Interviewer: The target is a sporulation protein from Eubacteriales, possibly just one domain of it.

Target sequence: MLEKANGKERGTMTERYRVTIQSQMGPREGVLALSYQGSYITGSLDLVGYVNTVQGVQAADGTLHLFHPIQTVVSTIPCETVLSLYAGRLRGTSTSKSARMQWDGTLIRREPQEESSL

Starting minibinder sequence: SSVERQAERRYRIYERNVRRIAGGDEAKAREGIANLKELWPRMRKYALKVLREEQRRREAAAGAQ

Predicted complex (target, then binder):
Amino acid sequence: MLEKANGKERGTMTERYRVTIQSQMGPREGVLALSYQGSYITGSLDLVGYVNTVQGVQAADGTLHLFHPIQTVVSTIPCETVLSLYAGRLRGTSTSKSARMQWDGTLIRREPQEESSL
Amino acid sequence: SSVERQAERRYRIYERNVRRIAGGDEAKAREGIANLKELWPRMRKYALKVLREEQRRREAAAGAQ
Repeated sequence: MLEKANGKERGTMTERYRVTIQSQMGPREGVLALSYQGSYITGSLDLVGYVNTVQGVQAADGTLHLFHPIQTVVSTIPCETVLSLYAGRLRGTSTSKSARMQWDGTLIRREPQEESSL
Repeated sequence: SSVERQAERRYRIYERNVRRIAGGDEAKAREGIANLKELWPRMRKYALKVLREEQRRREAAAGAQ
């Protein structure tokens, strides 16, 4: 129901989600920060002590396709993460060569980059 | 094409984000860039798909202004 921005101003908008990622080592909690510039996304995934770069795109159906590393016990591995956002909730799945991890999260805050509305 | 050039420019934006997160740590930046390069073929494919769809919608809405 909630439209992110009607017309969006072609400006940058940022959202932050508190997330839990079900890893092989158990749940990992953190904050996903997403900055939208048209259909493309930059951001970060902060998993307490590990801040990872996040990049991707938003598909026409609103689904996010994100690419980022994630730390395991032995290494840092690349992930493809597909997320759905609805009513302030976030759900999806990360896939790497060695694991498939479920994501769940809730919106913390939505804020404009420089100007809130123009 | 214009869409392809836009996708290539996005790579530089992503690279800048990697360097920003690295915060001056050259080893971390190098690792982040390597990860970005490994993922880029897939990321580019998605970016092109989205950019082409946006172009179609813009042309339909704008009427060639």

Designer: All structures and binding changes here are computed predictions, not experimental observations.

Interviewer: The first step puts Tyr14→Ile + Glu54→Tyr into the binder. What happens?

Designer: Tyr14, on helix 1, rests against target Thr42 and Gln55 and hydrogen-bonds to the Gly56 backbone. Glu54, on helix 2, grazes target Ser39. The pair scores far below the start, which remains the baseline, and has no reliable bound position. Losing tyrosine's ring and hydroxyl may be responsible, but the two replacements are not separated.

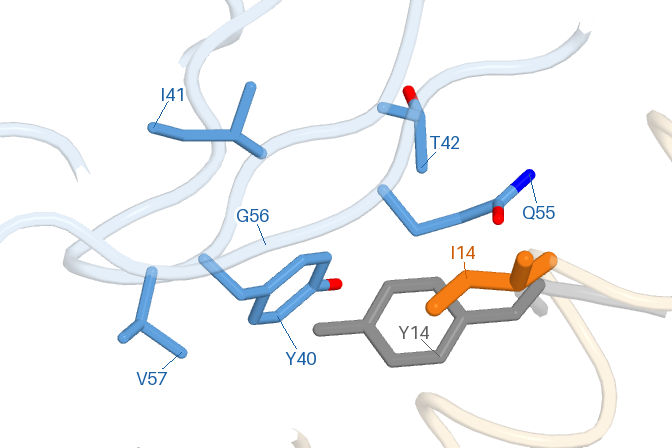
Tyr14→Ile overlaid on the earlier pose near target Thr42, Gln55 and Gly56, with the old side chain gray, the new one orange and target residues blue. Each close-up shows one of several predicted models, with close polar atoms joined by dashes; a bond that most other predictions lack is treated as absent in the text.

Interviewer: What about Met43→Ala?

Designer: Met43 reaches from helix 2 to target Gln55 and Phe67. Alanine is predicted to diminish binding greatly, so the baseline stays. No convincing complex forms, which suggests that this version of the binder relies on methionine to fill that space.

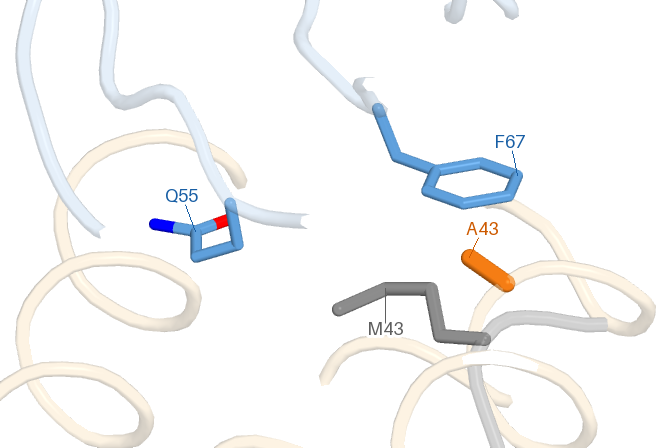
Met43→Ala overlaid on the earlier pose, beside target Gln55 and Phe67.

Interviewer: And Asn17→Ser?

Designer: Asn17, on helix 1, touches target Thr42 and hydrogen-bonds to the Gly43 backbone. Serine is predicted to bind worse and is dropped. The binder's placement becomes uncertain, perhaps because serine, though polar, is too short to reach that backbone.

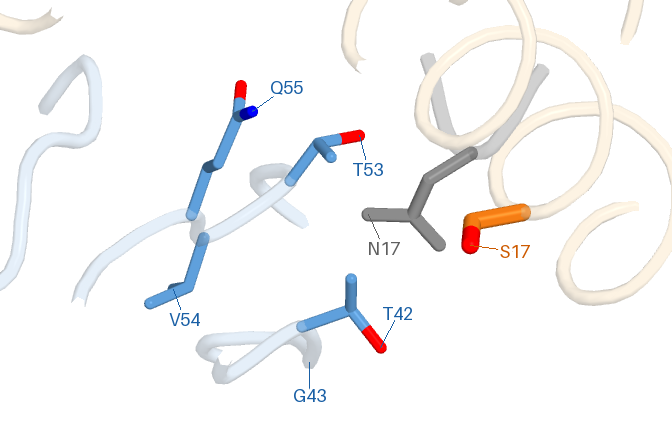
Asn17→Ser near target Thr42, Gly43 and Val54.

Interviewer: How does Arg42→Ser + Val50→Leu fare?

Designer: Both sit on helix 2. Arg42 lies against target Phe67 and forms a salt bridge with Glu80, while Val50 meets target Val57. The step is predicted to be strongly deleterious and is discarded, with no clear docking. A lost charge pair or crowding by the larger leucine could each contribute.

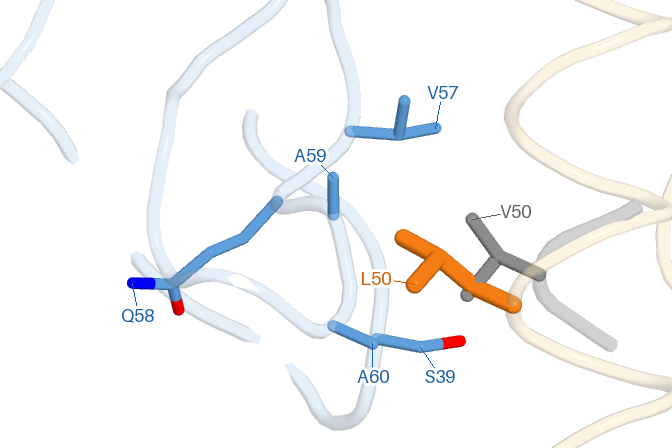
Val50→Leu near target Ser39, Val57 and Gln58.

Interviewer: What comes of Arg10→His + Ala47→Leu?

Designer: Arg10, on helix 1, leans on target Tyr40, and Ala47, on helix 2, just brushes target Val57. The variant scores far below the baseline and cannot be placed reliably. Histidine may lack arginine's reach, or leucine may not fit where alanine does.

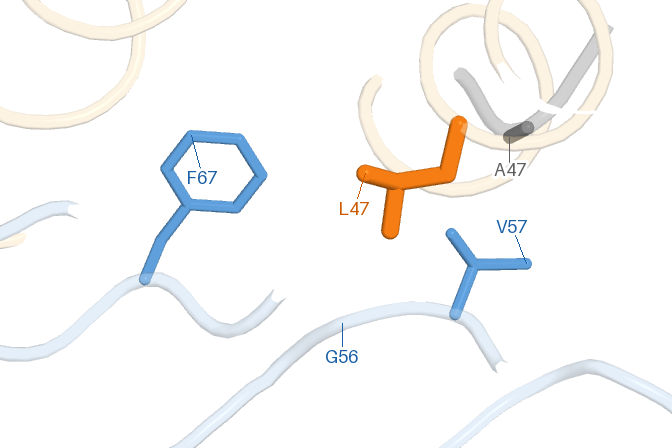
Ala47→Leu near target Gly56, Val57 and Phe67.

Interviewer: And Ile13→Ala + Asn35→Met?

Designer: Ile13, on helix 1, contacts target Tyr40, while Asn35, on helix 2, only skims target Pro69 and Thr76. This pair is predicted to bind better and becomes the baseline.

Ala13 has no lasting contact, but Met35 lies across target Pro69, Thr76, Ile77 and Pro78. Binder Ile21 also gains target Ser44, while binder Tyr46 loses target Val57. A flexible, nonpolar methionine plausibly suits this largely hydrophobic patch, though its contribution is not isolated.

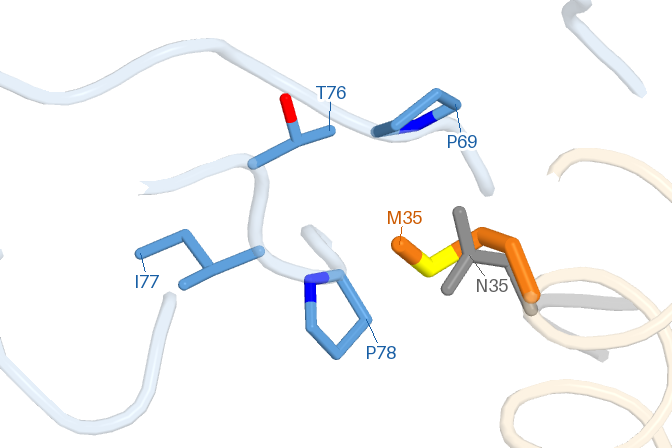
Asn35→Met beside target Pro69, Thr76, Ile77 and Pro78.

Interviewer: What does Asn17→Gly + Glu53→Asp do?

Designer: In this baseline, Asn17 touches target Thr42 and bonds to the backbones of Gly43 and Val54. Glu53, on helix 2, hardly reaches target Ala60. Predicted binding is sharply diminished, so neither replacement is kept. No dependable complex emerges. Glycine removes the bonding amide, and both new residues tend to weaken helices, which may add to the cost.

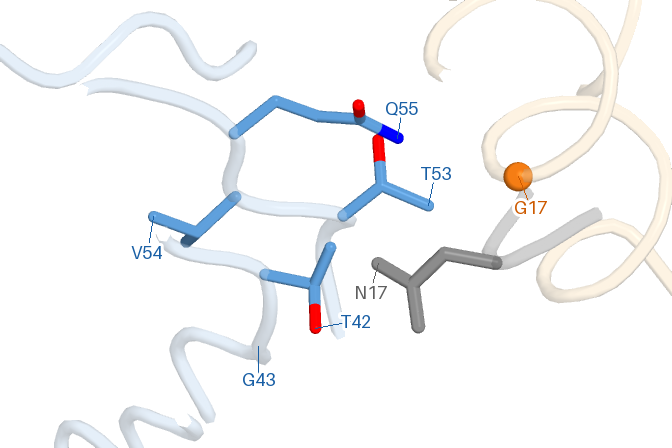
Asn17→Gly near target Thr42, Gly43 and Val54.

Interviewer: How about Ile21→Gln + Met35→Asn?

Designer: Ile21, on helix 1, sits against target Ser44 and Thr53, and Met35 covers the patch around target Pro78. The result scores far below the baseline, with no settled binding position. Making two nonpolar contact residues polar probably costs packing, in unknown shares.

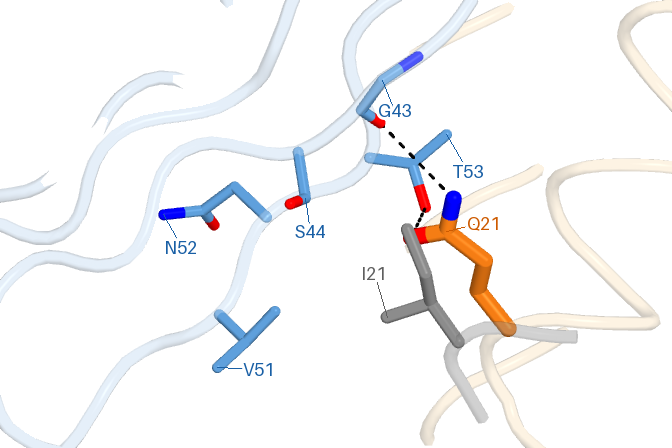
Ile21→Gln near target Ser44, Val51 and Thr53.

Interviewer: What happens with Tyr14→Phe?

Designer: Tyr14 has its ring against target Thr42 and Gln55, and its hydroxyl bonded to the Gly56 backbone. Phenylalanine is predicted to bind worse, so tyrosine stays. The ring contacts survive while the hydrogen bond disappears, suggesting that the hydroxyl itself matters.

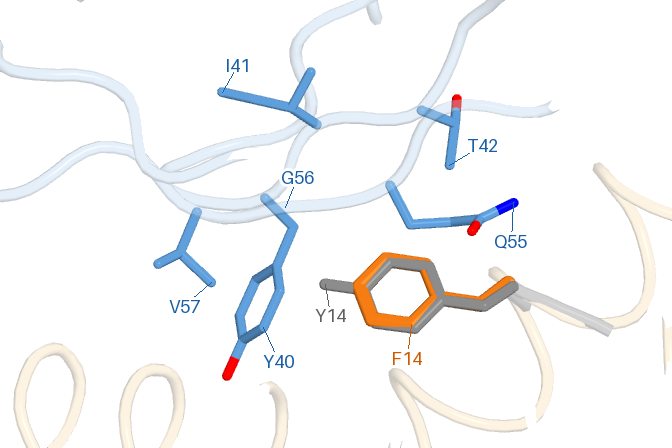
Tyr14→Phe beside target Thr42, Gln55 and Gly56.

Interviewer: And Glu31→Ile?

Designer: Glu31, on helix 2, makes glancing contact with target Thr76. The replacement is predicted to be deleterious and is set aside. Ile31 finds no consistent partner; binder Tyr46 regains target Val57, and binder Ile21 loses target Ser44. This peripheral position may favor a polar, helix-friendly residue.

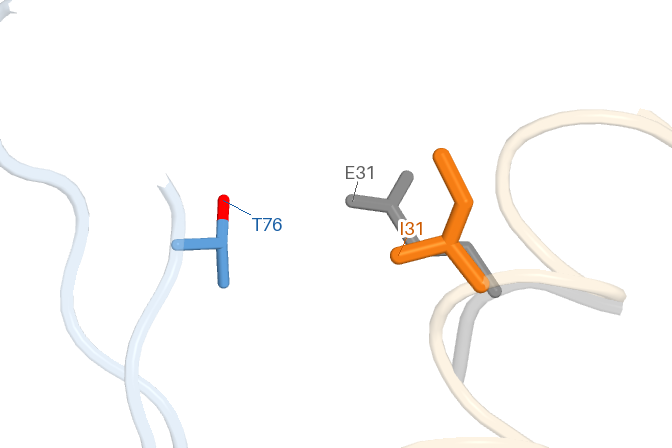
Glu31→Ile near target Thr76.

Interviewer: What of Leu39→Ile + Glu54→Gln?

Designer: Leu39, on helix 2, nestles among target Phe67, His68 and Pro78, and Glu54 now hydrogen-bonds to target Ser39. The pair scores below the baseline. Gln54 preserves that bond, but Ile39 loses His68. Branching closer to the backbone may fit less well, although the lost charge at position 54 could also count.

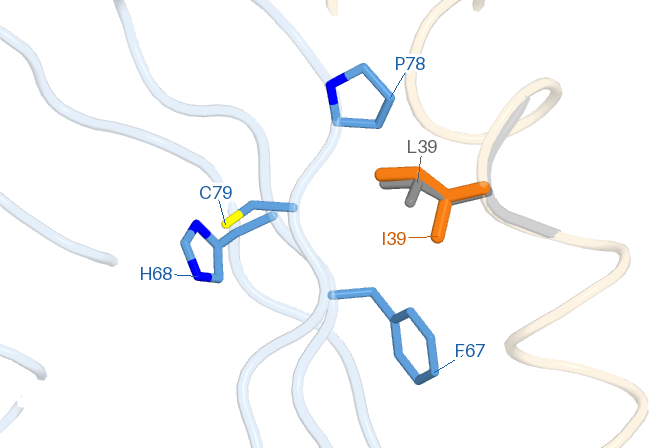
Leu39→Ile beside target Phe67, His68 and Pro78.

Interviewer: How does Glu31→Tyr + Glu54→Asp compare?

Designer: Glu31 grazes target Thr76, and Glu54 bonds to target Ser39. This variant is predicted to bind far worse, leaving the baseline unchanged. Without a trustworthy complex, the reasons are guesses: aspartate may fall short of Ser39, or tyrosine may be too bulky.

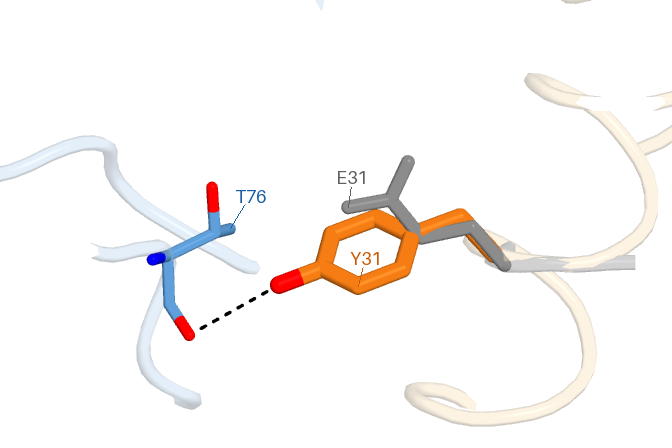
Glu31→Tyr near target Thr76.

Interviewer: And Lys28→Met?

Designer: Lys28, on helix 2, lightly touches target Val51. Methionine is predicted to diminish binding and is not retained. Its contact is just as faint. Binder Glu31 gains a hydrogen bond to target Thr76, while binder Asn17 loses its bond to target Val54. That exchange does not clearly explain the result.

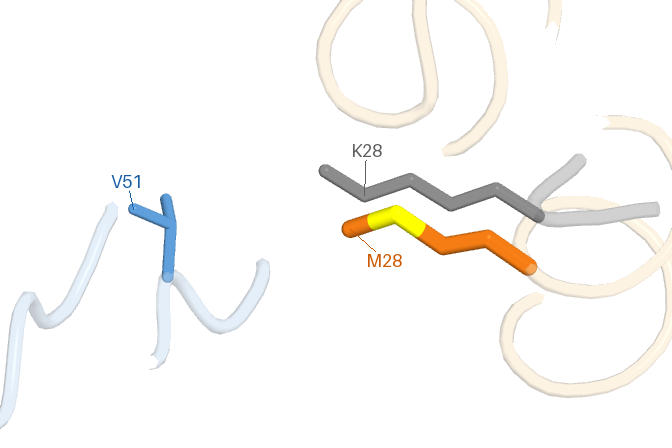
Lys28→Met near target Val51.

Interviewer: What does Val18→Ile give?

Designer: Val18, on helix 1, rests on target Thr53. Isoleucine scores below the baseline. It keeps that contact, but on helix 2, Glu38 loses target Pro78 and Leu39 loses target His68. The extra bulk may shift how the two helices sit on the target.

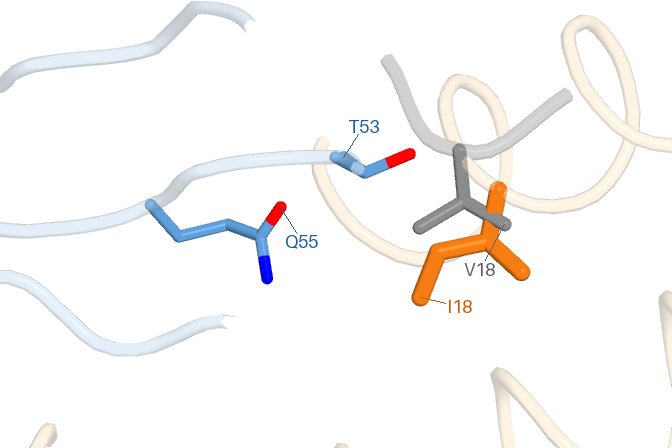
Val18→Ile beside target Thr53 and Gln55.

Interviewer: What about Leu51→Tyr?

Designer: Leu51, on helix 2, has no persistent contact with the target. Tyrosine is predicted to boost binding and joins the baseline.

Tyr51 only brushes target Tyr40, but that residue gains hydrogen bonds to binder Gln6 and the backbone of binder Ala47. Binder Tyr46 also recovers target Val57, while binder Ile21 and Glu54 lose target Ser44 and Ser39, respectively. The benefit may therefore be indirect, through a better fit around Tyr40.

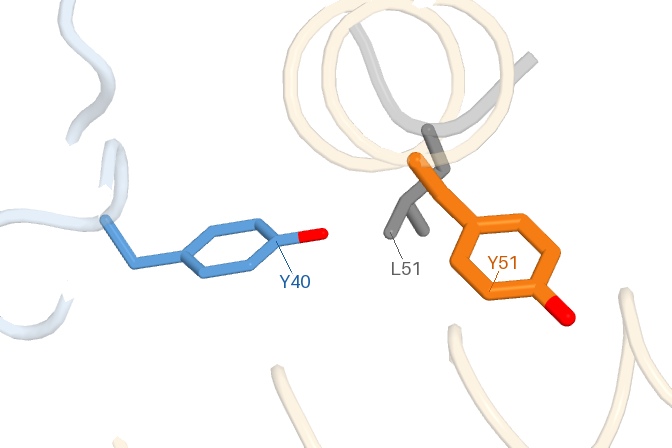
Leu51→Tyr near target Tyr40.

Interviewer: And Ala13→Leu + Met43→Ala?

Designer: Ala13 scarcely reaches target Thr42, and Met43 still contacts target Gln55 and Phe67. Together the replacements are predicted to be beneficial, and both carry forward.

Leu13 presses against target Thr42, and Ala43 retains target Phe67. Binder Tyr14 adds packing with target Gly56, while binder Gln6 loses its bond to target Tyr40. Since Met43→Ala alone scores far below the starting design, its effect seems to depend on context. Leu13 or the earlier replacements may supply enough support to accommodate alanine.

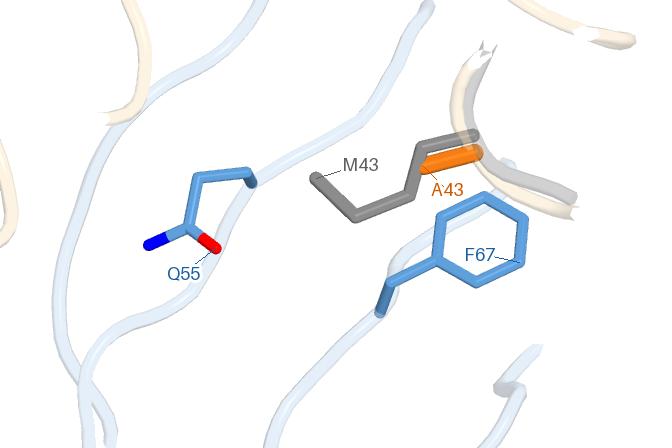
Met43→Ala beside target Gln55 and Phe67.

Interviewer: What happens with Arg20→Pro + Glu38→Arg?

Designer: Arg20, on helix 1, skims target Gly43, and Glu38, on helix 2, lies against target Pro78. The pair scores far below the baseline and has no well-defined docking. Proline probably disrupts helix 1 near Asn17 and Ile21, though the charge reversal could also contribute.

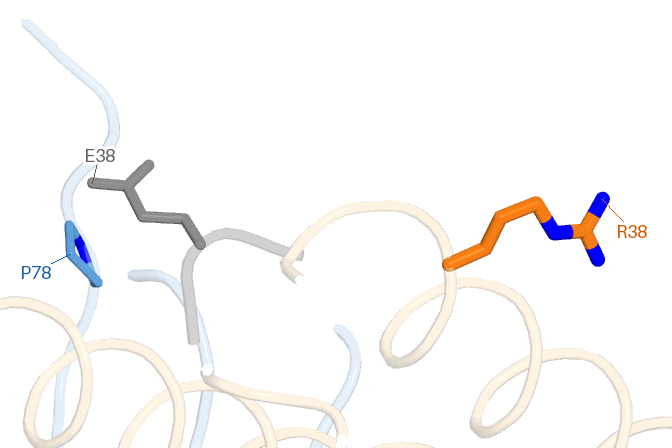
Glu38→Arg overlaid on the earlier pose, beside target Pro78.

Interviewer: Which design is best overall?

Designer: The one carrying Ile13→Leu + Asn35→Met + Met43→Ala + Leu51→Tyr. It is predicted to bind far better than the start, with a confidently modelled interface.

Final sequence: SSVERQAERRYRLYERNVRRIAGGDEAKAREGIAMLKELWPRARKYALKVYREEQRRREAAAGAQ

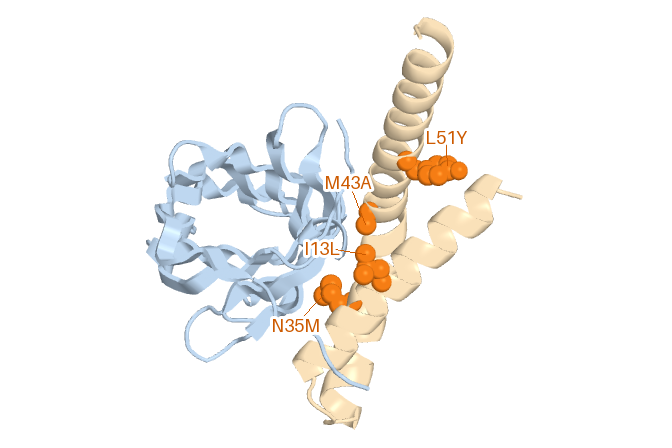
The whole final complex, with the target pale blue, the binder pale orange and side chains that differ from the start as orange spheres.

Interviewer: So what does this target want from a binder?

Designer: The predictions favor two helices lying across its strands, combining close packing with hydrogen bonds to its backbone. On helix 1, they favor Tyr14 bonding to target Gly56, and Asn17 bonding to target Gly43 and Val54. Around these, nonpolar Leu13, Val18 and Ile21 cover target Thr42, Thr53 and Val51.

On helix 2, the favored design puts a long nonpolar Met35 on the patch around target Pro69 and Pro78. Leu39, Arg42, Ala43 and Tyr46 surround target Phe67, with Arg42 also pairing with target Glu80. Arg10, Ala47, Val50 and, more loosely, Tyr51 gather around target Tyr40.

Single replacements argue against removing the hydroxyl at binder position 14, shortening 17, enlarging 18 or putting methionine at 28 or isoleucine at 31. Alanine at 43 is favored only alongside other changes. Paired replacements warn, less specifically, against polar residues at 21 and 35, more bulk at 47 and 50, losing Arg42, and putting glycine or proline within helix 1.